An arginine projecting from a strand near the start of the chain sets a positive charge beside a run of hydrophobic side chains. It marks the site used here on the RelE/StbE replicon stabilization toxin from Methanosarcina, the target of a 71-residue minibinder. All structures and binding effects described below are predicted, and none has been measured.

Target sequence: MKYVRVILTPEAADAYNSLMSKAPESKQEEIILNAFLQKVELLKENVHYGQPIAKKLIPAEYKTRYGITNLFRVELPNFWRMLYTLTAGSSGIEILVLVLDIIDHKKYDRKFGYKK

Starting binder: DIWKIFRSRLIPKKDEPGGFWVVMAKQNDNGVYAVILSIRGKRNDADEYPARSREEAERIARELEEEYRRR

A model of the two together, with the target as the first chain:
């Protein structure tokens, strides 16, 4: 039986903390935060829940900072997305879900280098 | 528990193209600290080093980074 551990990068943690701080006074941020937490629970049951992104489309900054070879996208409300990668944990029974970003549509387009 | 990385460094392997060591310092919601040495390439693996504080985790991470840069 594999044990799943969810780890946030500093960038994802900043976004998560921002959502946490705004949610008490913002319905929009509350909805996004709750959806993120629900998706984290789904990922613990199925780490391949997200839509895989082709290796050639993986932003270079993820490769240079974390050495990732796979990337998945999960849709969140209001056109937000979470991006995560899967890697081996500290034992043969652990899987790491490394959450790279929790971002809105504009930041997503910028990170993937869309030129429209 | 959600774990948060607060330091990450990637060190290319000299003798394996496309291979890396990745050193990541992390903490969880309960104030537990650790460092992960992730080994990537032909085989993927990881080692974990517990730490009693953020400062100790940073020290362990830097020592691993220096050690693996020498290899």

That arginine is the target's R5. The binder's first strand pairs with the strand carrying it, through backbone hydrogen bonds to target V6 and L8. Other binder residues reach the target's helical Y66 and the loop around its G89. Each candidate makes one mutation in the best design so far and is compared with that design.

## Candidate 1: position 2

The mutation is I to Q at position 2, a binder loop residue that rests against target L8. The modelled interaction gets weaker, and I2 stays. The variant cannot be placed reliably on the target, but a polar amide is plausibly a poorer partner for leucine than a hydrocarbon side chain is.

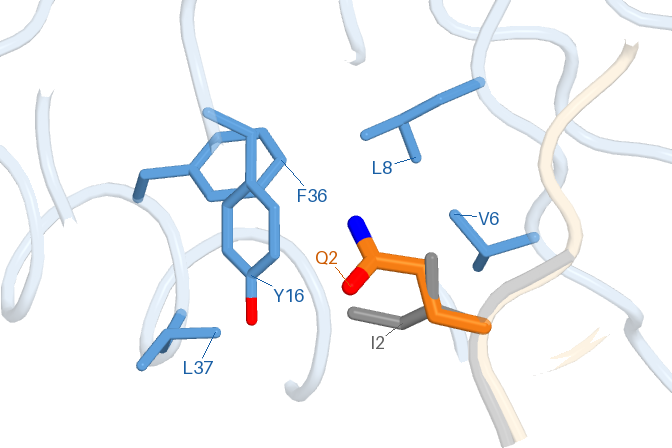
I (gray) to Q (orange) at position 2, laid onto the earlier design's pose, with target V6, L8, Y16, F36 and L37 in blue. Here and below, any dashes link polar atoms that lie close in one sampled model; the description keeps to bonds found in a majority of the models.

## Candidate 2: position 46

On the binder's fourth strand, A to T at position 46 replaces a methyl group that touches target G89. This strengthens the modelled interaction, and T46 is carried forward.

Threonine keeps the G89 contact, adds target S90 and hydrogen-bonds to the backbone of target A88. A short hydroxyl-bearing side chain probably suits a stretch whose small residues leave the backbone accessible. Elsewhere, binder L10 gains contact with target R65, while binder R40 loses its hydrogen bond to the backbone of target Y66.

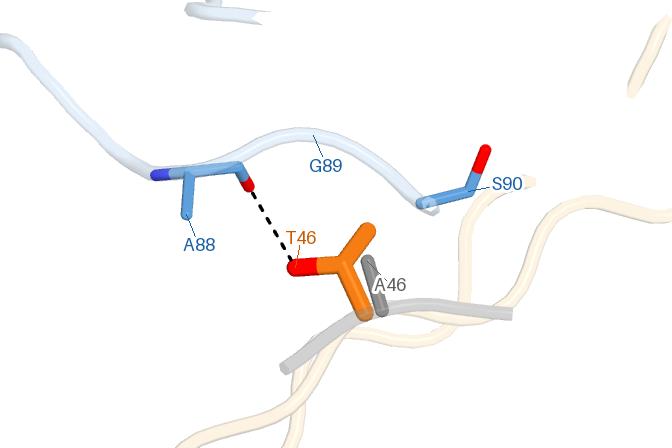
A to T at position 46, with target A88, G89 and S90.

## Candidate 3: position 3

Binder W3 lies against target R5 and I7 while its backbone pairs with V6 and L8. With W to V at position 3, the modelled interaction becomes much weaker, so tryptophan remains. No dependable bound arrangement emerges. Valine is well suited to strands, which suggests that the missing ingredient is the broad surface of the indole ring.

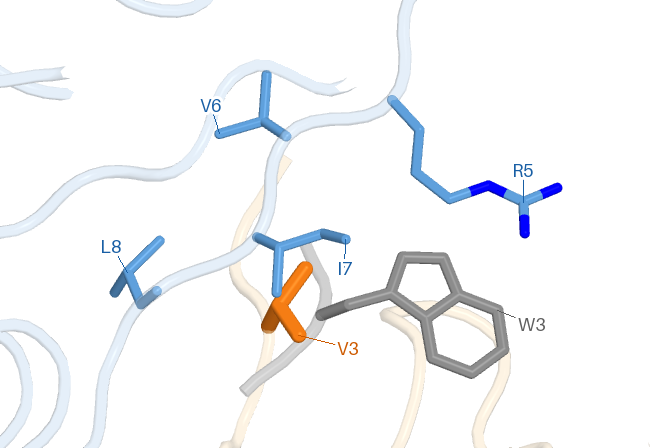
W to V at position 3, laid onto the earlier pose, with target R5, V6, I7 and L8.

## Candidate 4: position 48

E to Y at position 48 replaces a glutamate that forms a salt bridge with target R5 but also sits near the negative charge of target E94. The result is a far weaker modelled interaction, and E48 is kept. The variant's placement is uncertain, so contacts cannot supply the reason. One possibility is that a bulky ring fits poorly among these charged side chains.

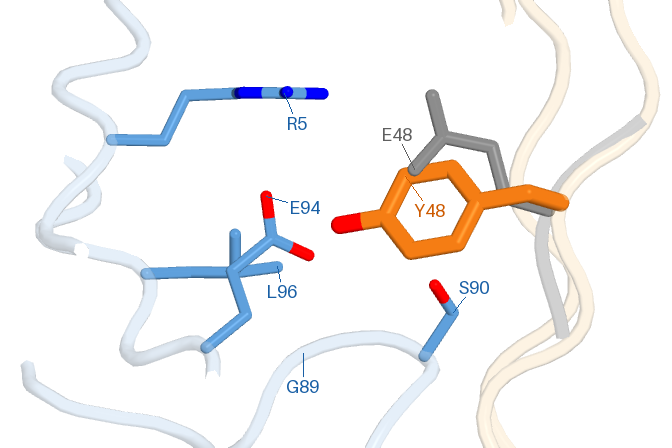
E to Y at position 48, overlaid on the earlier pose, with target R5, G89, S90, E94 and L96.

## Candidate 5: position 10

L to V at position 10 shortens a first-strand side chain that touches target R65 and Y66. The modelled interaction is about the same, and the best design so far keeps leucine.

Valine holds on to Y66 but not R65. Meanwhile, binder S8 gains a hydrogen bond to the R65 backbone, and binder I5 loses contact with target T9. These small shifts may offset one another.

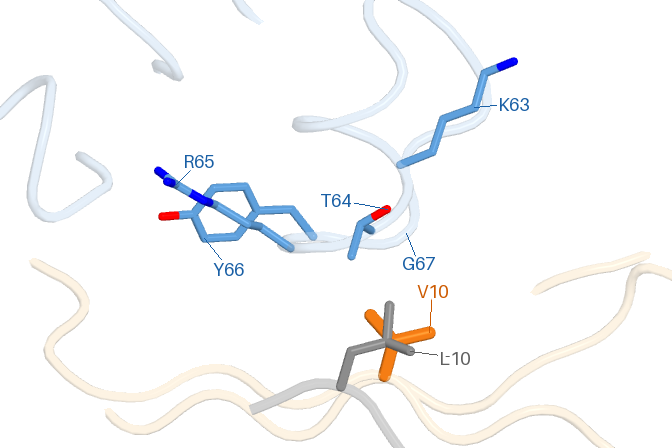
L to V at position 10, with target K63, T64, R65, Y66 and G67.

## Candidate 6: position 22

V22, on the binder's second strand, only grazes target R65 and Y66. The mutation V to L at position 22 makes the modelled interaction much stronger, and this candidate becomes the best design so far.

Leucine settles against Y66. Its extra carbon probably closes a gap that valine leaves open, burying hydrophobic surface against the tyrosine without introducing a polar group that needs a partner.

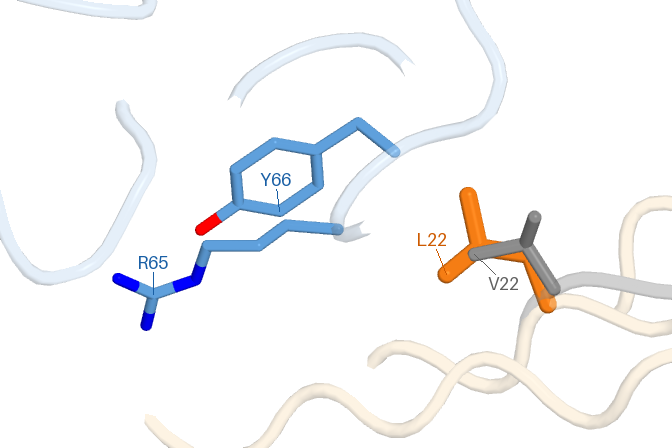
V to L at position 22, with target R65 and Y66.

## Candidate 7: position 4

K to G at position 4 removes a side chain that lies along A13 and Y16 of a target helix and hydrogen-bonds to its N17. The modelled interaction weakens sharply, so K4 stays.

The prediction does not settle on a bound position. Glycine offers neither lysine's hydrocarbon stem nor its amino group, and its flexibility may also loosen the pairing strand. This candidate cannot separate those effects.

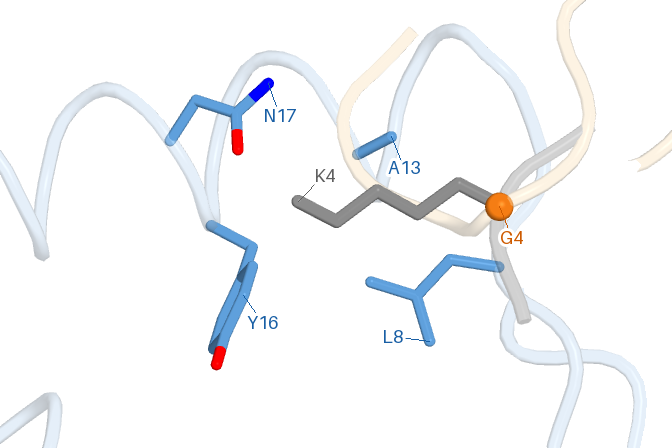
K to G at position 4, laid onto the earlier pose, with target L8, A13, Y16 and N17.

## Candidate 8: position 46

Binder T46 hydrogen-bonds to the backbone of target A88 and touches G89 and S90. T to Y at position 46 gives a much weaker modelled interaction and is not kept.

Tyrosine contacts target A88, G89 and L96 and hydrogen-bonds to E94, while binder D45 now meets target S90. However, the bond to the A88 backbone disappears, as does the contact between binder W3 and target R5. The ring may shift the binder enough to cost more than its new contacts return.

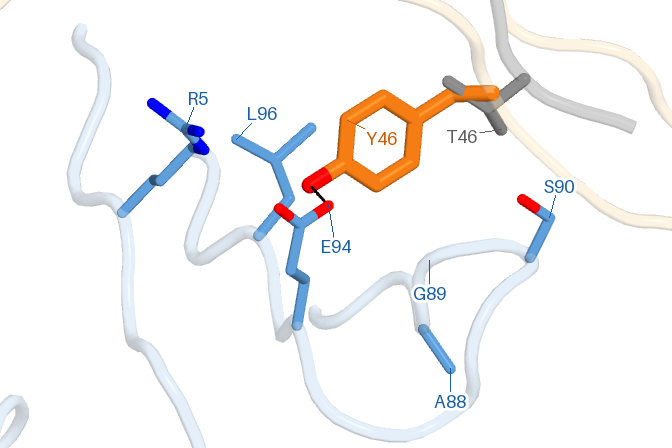
T to Y at position 46, with target R5, A88, G89, S90, E94 and L96.

## Candidate 9: position 46

T to V at position 46 preserves the shape of the side chain beside target G89 and S90, but puts a methyl in place of the hydroxyl that bonds to A88. The modelled interaction gets far weaker, and threonine stays.

Valine touches target T87 instead of those residues, and binder W3 again loses target R5. Because valine and threonine are so close in size, the comparison points to the hydroxyl as the useful feature.

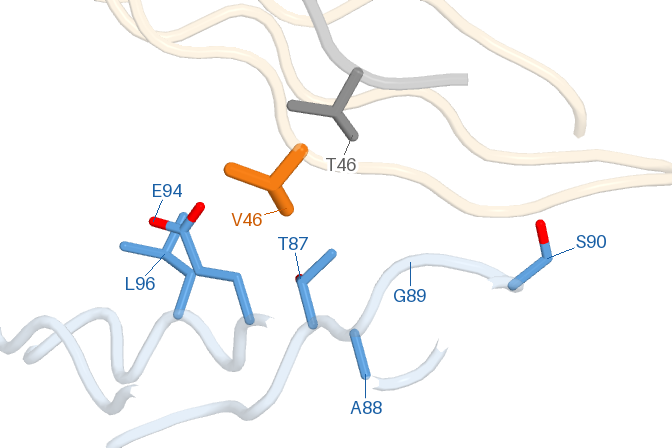
T to V at position 46, with target T87, A88, G89, S90, E94 and L96.

## Candidate 10: position 46

T to H at position 46 puts a polar ring where threonine meets target A88, G89 and S90. A large weakening of the modelled interaction follows, leaving T46 in place. There is no trustworthy placement to inspect. Histidine can form hydrogen bonds, but probably not at the short reach that this backbone seems to require.

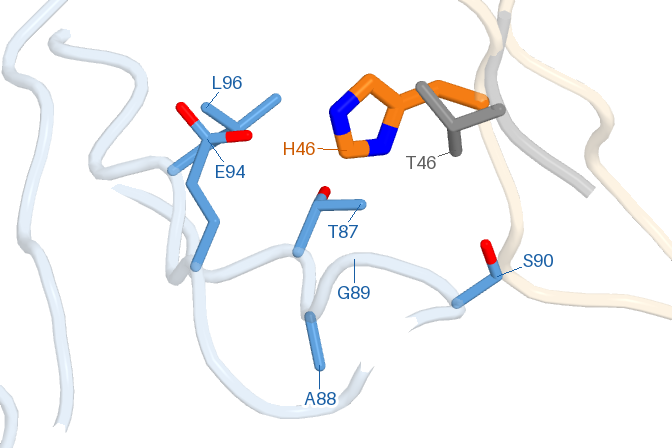
T to H at position 46, with target T87, A88, G89, S90, E94 and L96.

## Candidate 11: position 3

W to S at position 3 trades the ring covering target R5 and I7 for a small polar group. The modelled interaction is much weaker, and W3 is retained.

Serine still makes the backbone hydrogen bonds to target V6 and L8, but the contacts with R5 and I7 are gone. Strand pairing alone therefore seems insufficient: the backbone sets the alignment, and the side chain likely adds the buried surface.

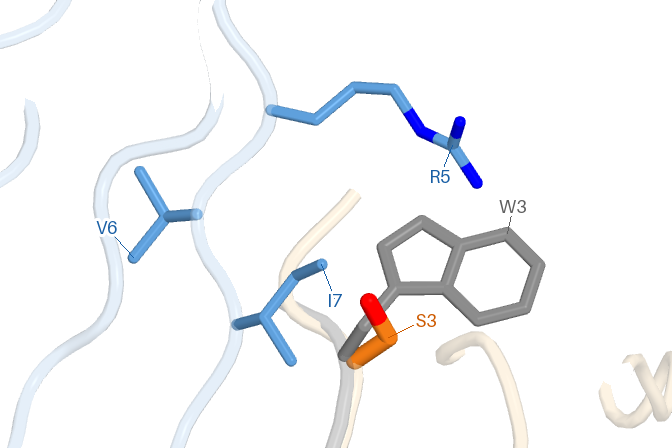
W to S at position 3, with target R5, V6 and I7.

## Candidate 12: position 3

W to I at position 3 offers target R5 and I7 a branched hydrocarbon in place of the indole. This greatly weakens the modelled interaction, and the mutation is dropped.

How this variant would sit is unclear. Taken with valine and serine, it suggests that hydrophobicity cannot substitute for a large, flat ring, which can lie along an arginine and cover a neighbouring isoleucine at once.

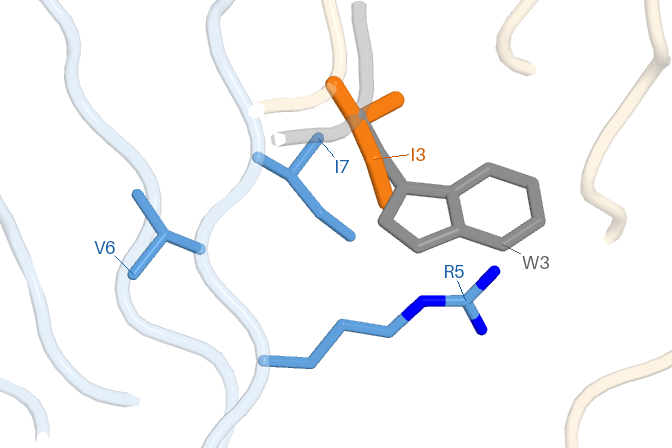
W to I at position 3, overlaid on the earlier pose, with target R5, V6 and I7.

## Candidate 13: position 42

K to N at position 42 alters a binder loop residue that has no lasting contact with the target. The modelled interaction comes out far weaker, so lysine stays. Asparagine has no lasting contact either, and the interface does not explain the result. Effects on loop shape or overall charge are only guesses.

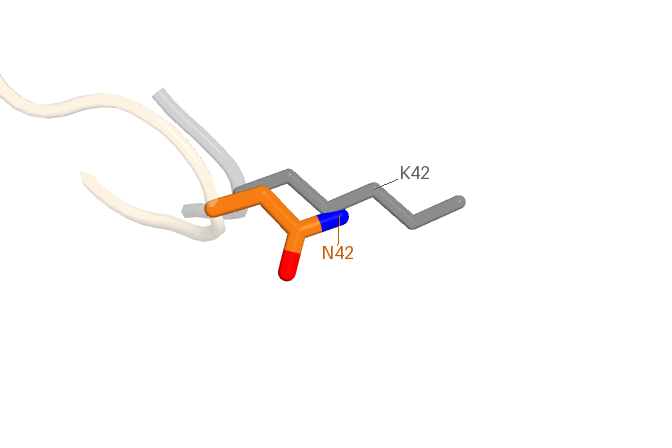
K to N at position 42, with no target residue near enough to be drawn.

## Candidate 14: position 8

Binder S8, on the first strand, just brushes target R65 and Y66. After S to E at position 8, the modelled interaction is essentially unchanged, and serine is kept.

Glutamate contacts target P10 and Y66 and forms a salt bridge with R65. The cost of pulling charged groups out of water and restraining flexible side chains may cancel what those contacts offer.

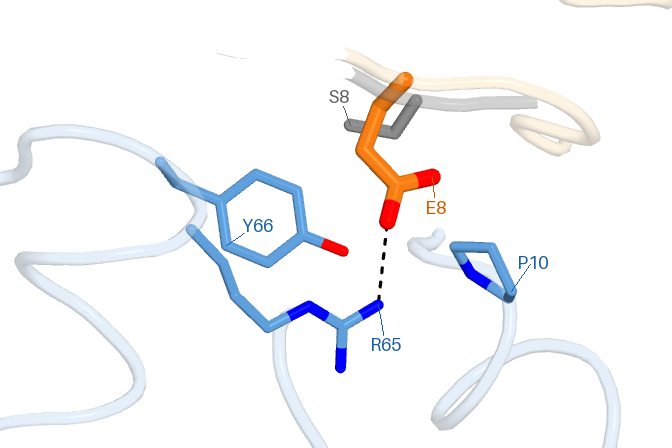
S to E at position 8, with target P10, R65 and Y66.

## Candidate 15: position 26

K to M at position 26 replaces a second-strand lysine whose positive charge sits close to that of target R5. The modelled interaction gets stronger, and M26 joins the best design so far.

Methionine lies against target I7. It probably helps both by relieving repulsion from R5 and by giving I7 a flexible hydrophobic neighbour, although the share of each is unknown.

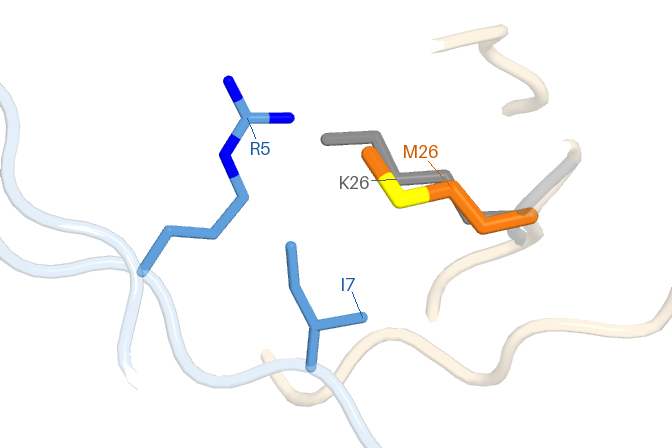
K to M at position 26, with target R5 and I7.

## Candidate 16: position 47

D to R at position 47 reverses the charge of a fourth-strand residue in only glancing contact with target S90. Little changes in the modelled interaction, and D47 remains. Arginine likewise just skims S90, which suggests that this position is too peripheral for its charge to matter much.

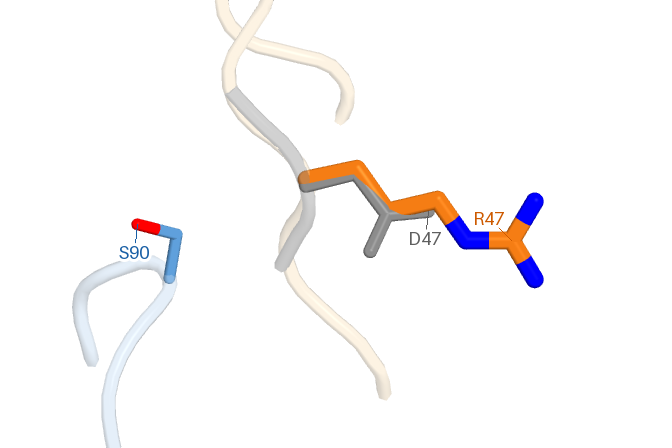
D to R at position 47, with target S90.

## Candidate 17: position 48

E to Q at position 48 neutralizes the side chain that pairs with target R5 and lies near target E94. The modelled interaction holds roughly steady, so glutamate stays.

Glutamine hydrogen-bonds to R5. Giving up the salt bridge may be balanced by ending the repulsion from E94. The charge thus looks dispensable, at least with M26 present, and tyrosine's earlier result more likely reflects size or shape.

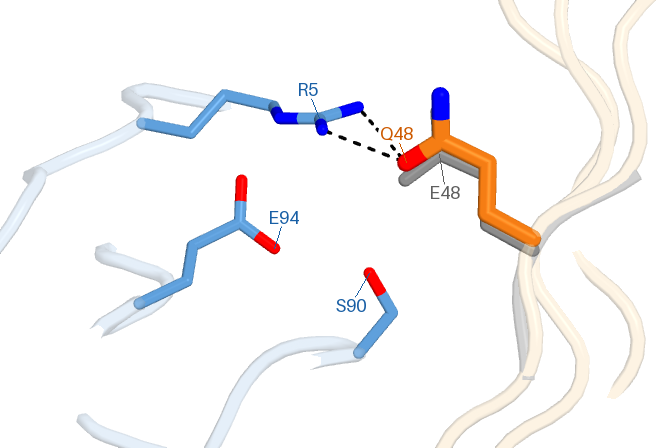
E to Q at position 48, with target R5, S90 and E94.

## Candidate 18: position 5

Binder I5 nestles against target I7, L8, T9 and P10, and its backbone hydrogen-bonds to that of L8. With I to F at position 5, the modelled interaction gets weaker, and isoleucine is retained.

Phenylalanine keeps the backbone bond and the contacts from L8 to P10, and it reaches target Y66 and L98, but it loses I7. Isoleucine's compact, branched shape may fit the paired strands better than a longer ring does.

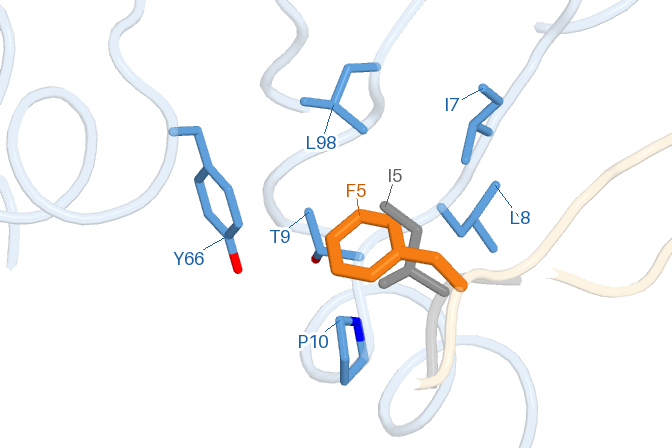
I to F at position 5, with target I7, L8, T9, P10, Y66 and L98.

## The resulting design

The best design overall carries A to T at position 46, V to L at position 22 and K to M at position 26. Its modelled interaction is much stronger than that of the starting binder, and its interface is predicted with confidence.

Final binder: DIWKIFRSRLIPKKDEPGGFWLVMAMQNDNGVYAVILSIRGKRNDTDEYPARSREEAERIARELEEEYRRR

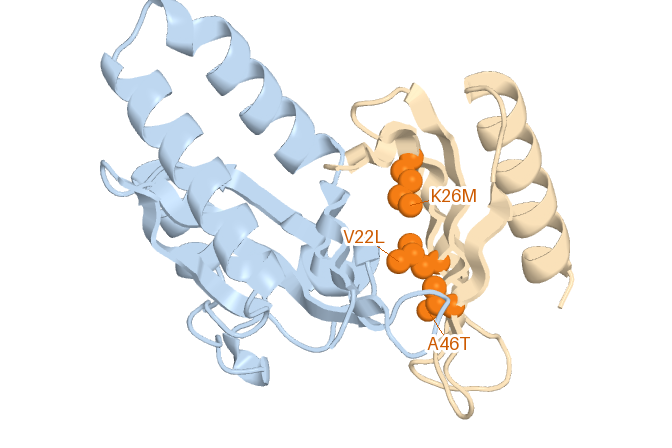
The whole final complex, with the target pale blue, the binder pale orange and the side chains that differ from the start as orange spheres.

## What this target wants

The predictions favor a binder strand that pairs with target V6 and L8 and covers the surrounding surface. Binder position 2 appears to need a hydrophobic side chain against target L8, and position 3 a broad aromatic ring over R5 and I7. Position 4 favors a long side chain with a polar tip for target N17, and position 5 a compact, branched hydrocarbon.

Around that strand, the predictions favor leucine at binder position 22 to reach target Y66, methionine at 26 beside target I7, and threonine at 46 to bond with the target's A88 backbone. At position 48, glutamate and glutamine serve about equally as partners for target R5. Positions 8, 10 and 47 tolerate the mutations tried, without clear gain.

They disfavor shrinking binder positions 3 or 4, placing rings at 5, 46 or 48, removing the hydroxyl at 46, and leaving a positive charge at 26 near target R5. They also favor keeping the binder's K42, even though no target contact accounts for its effect.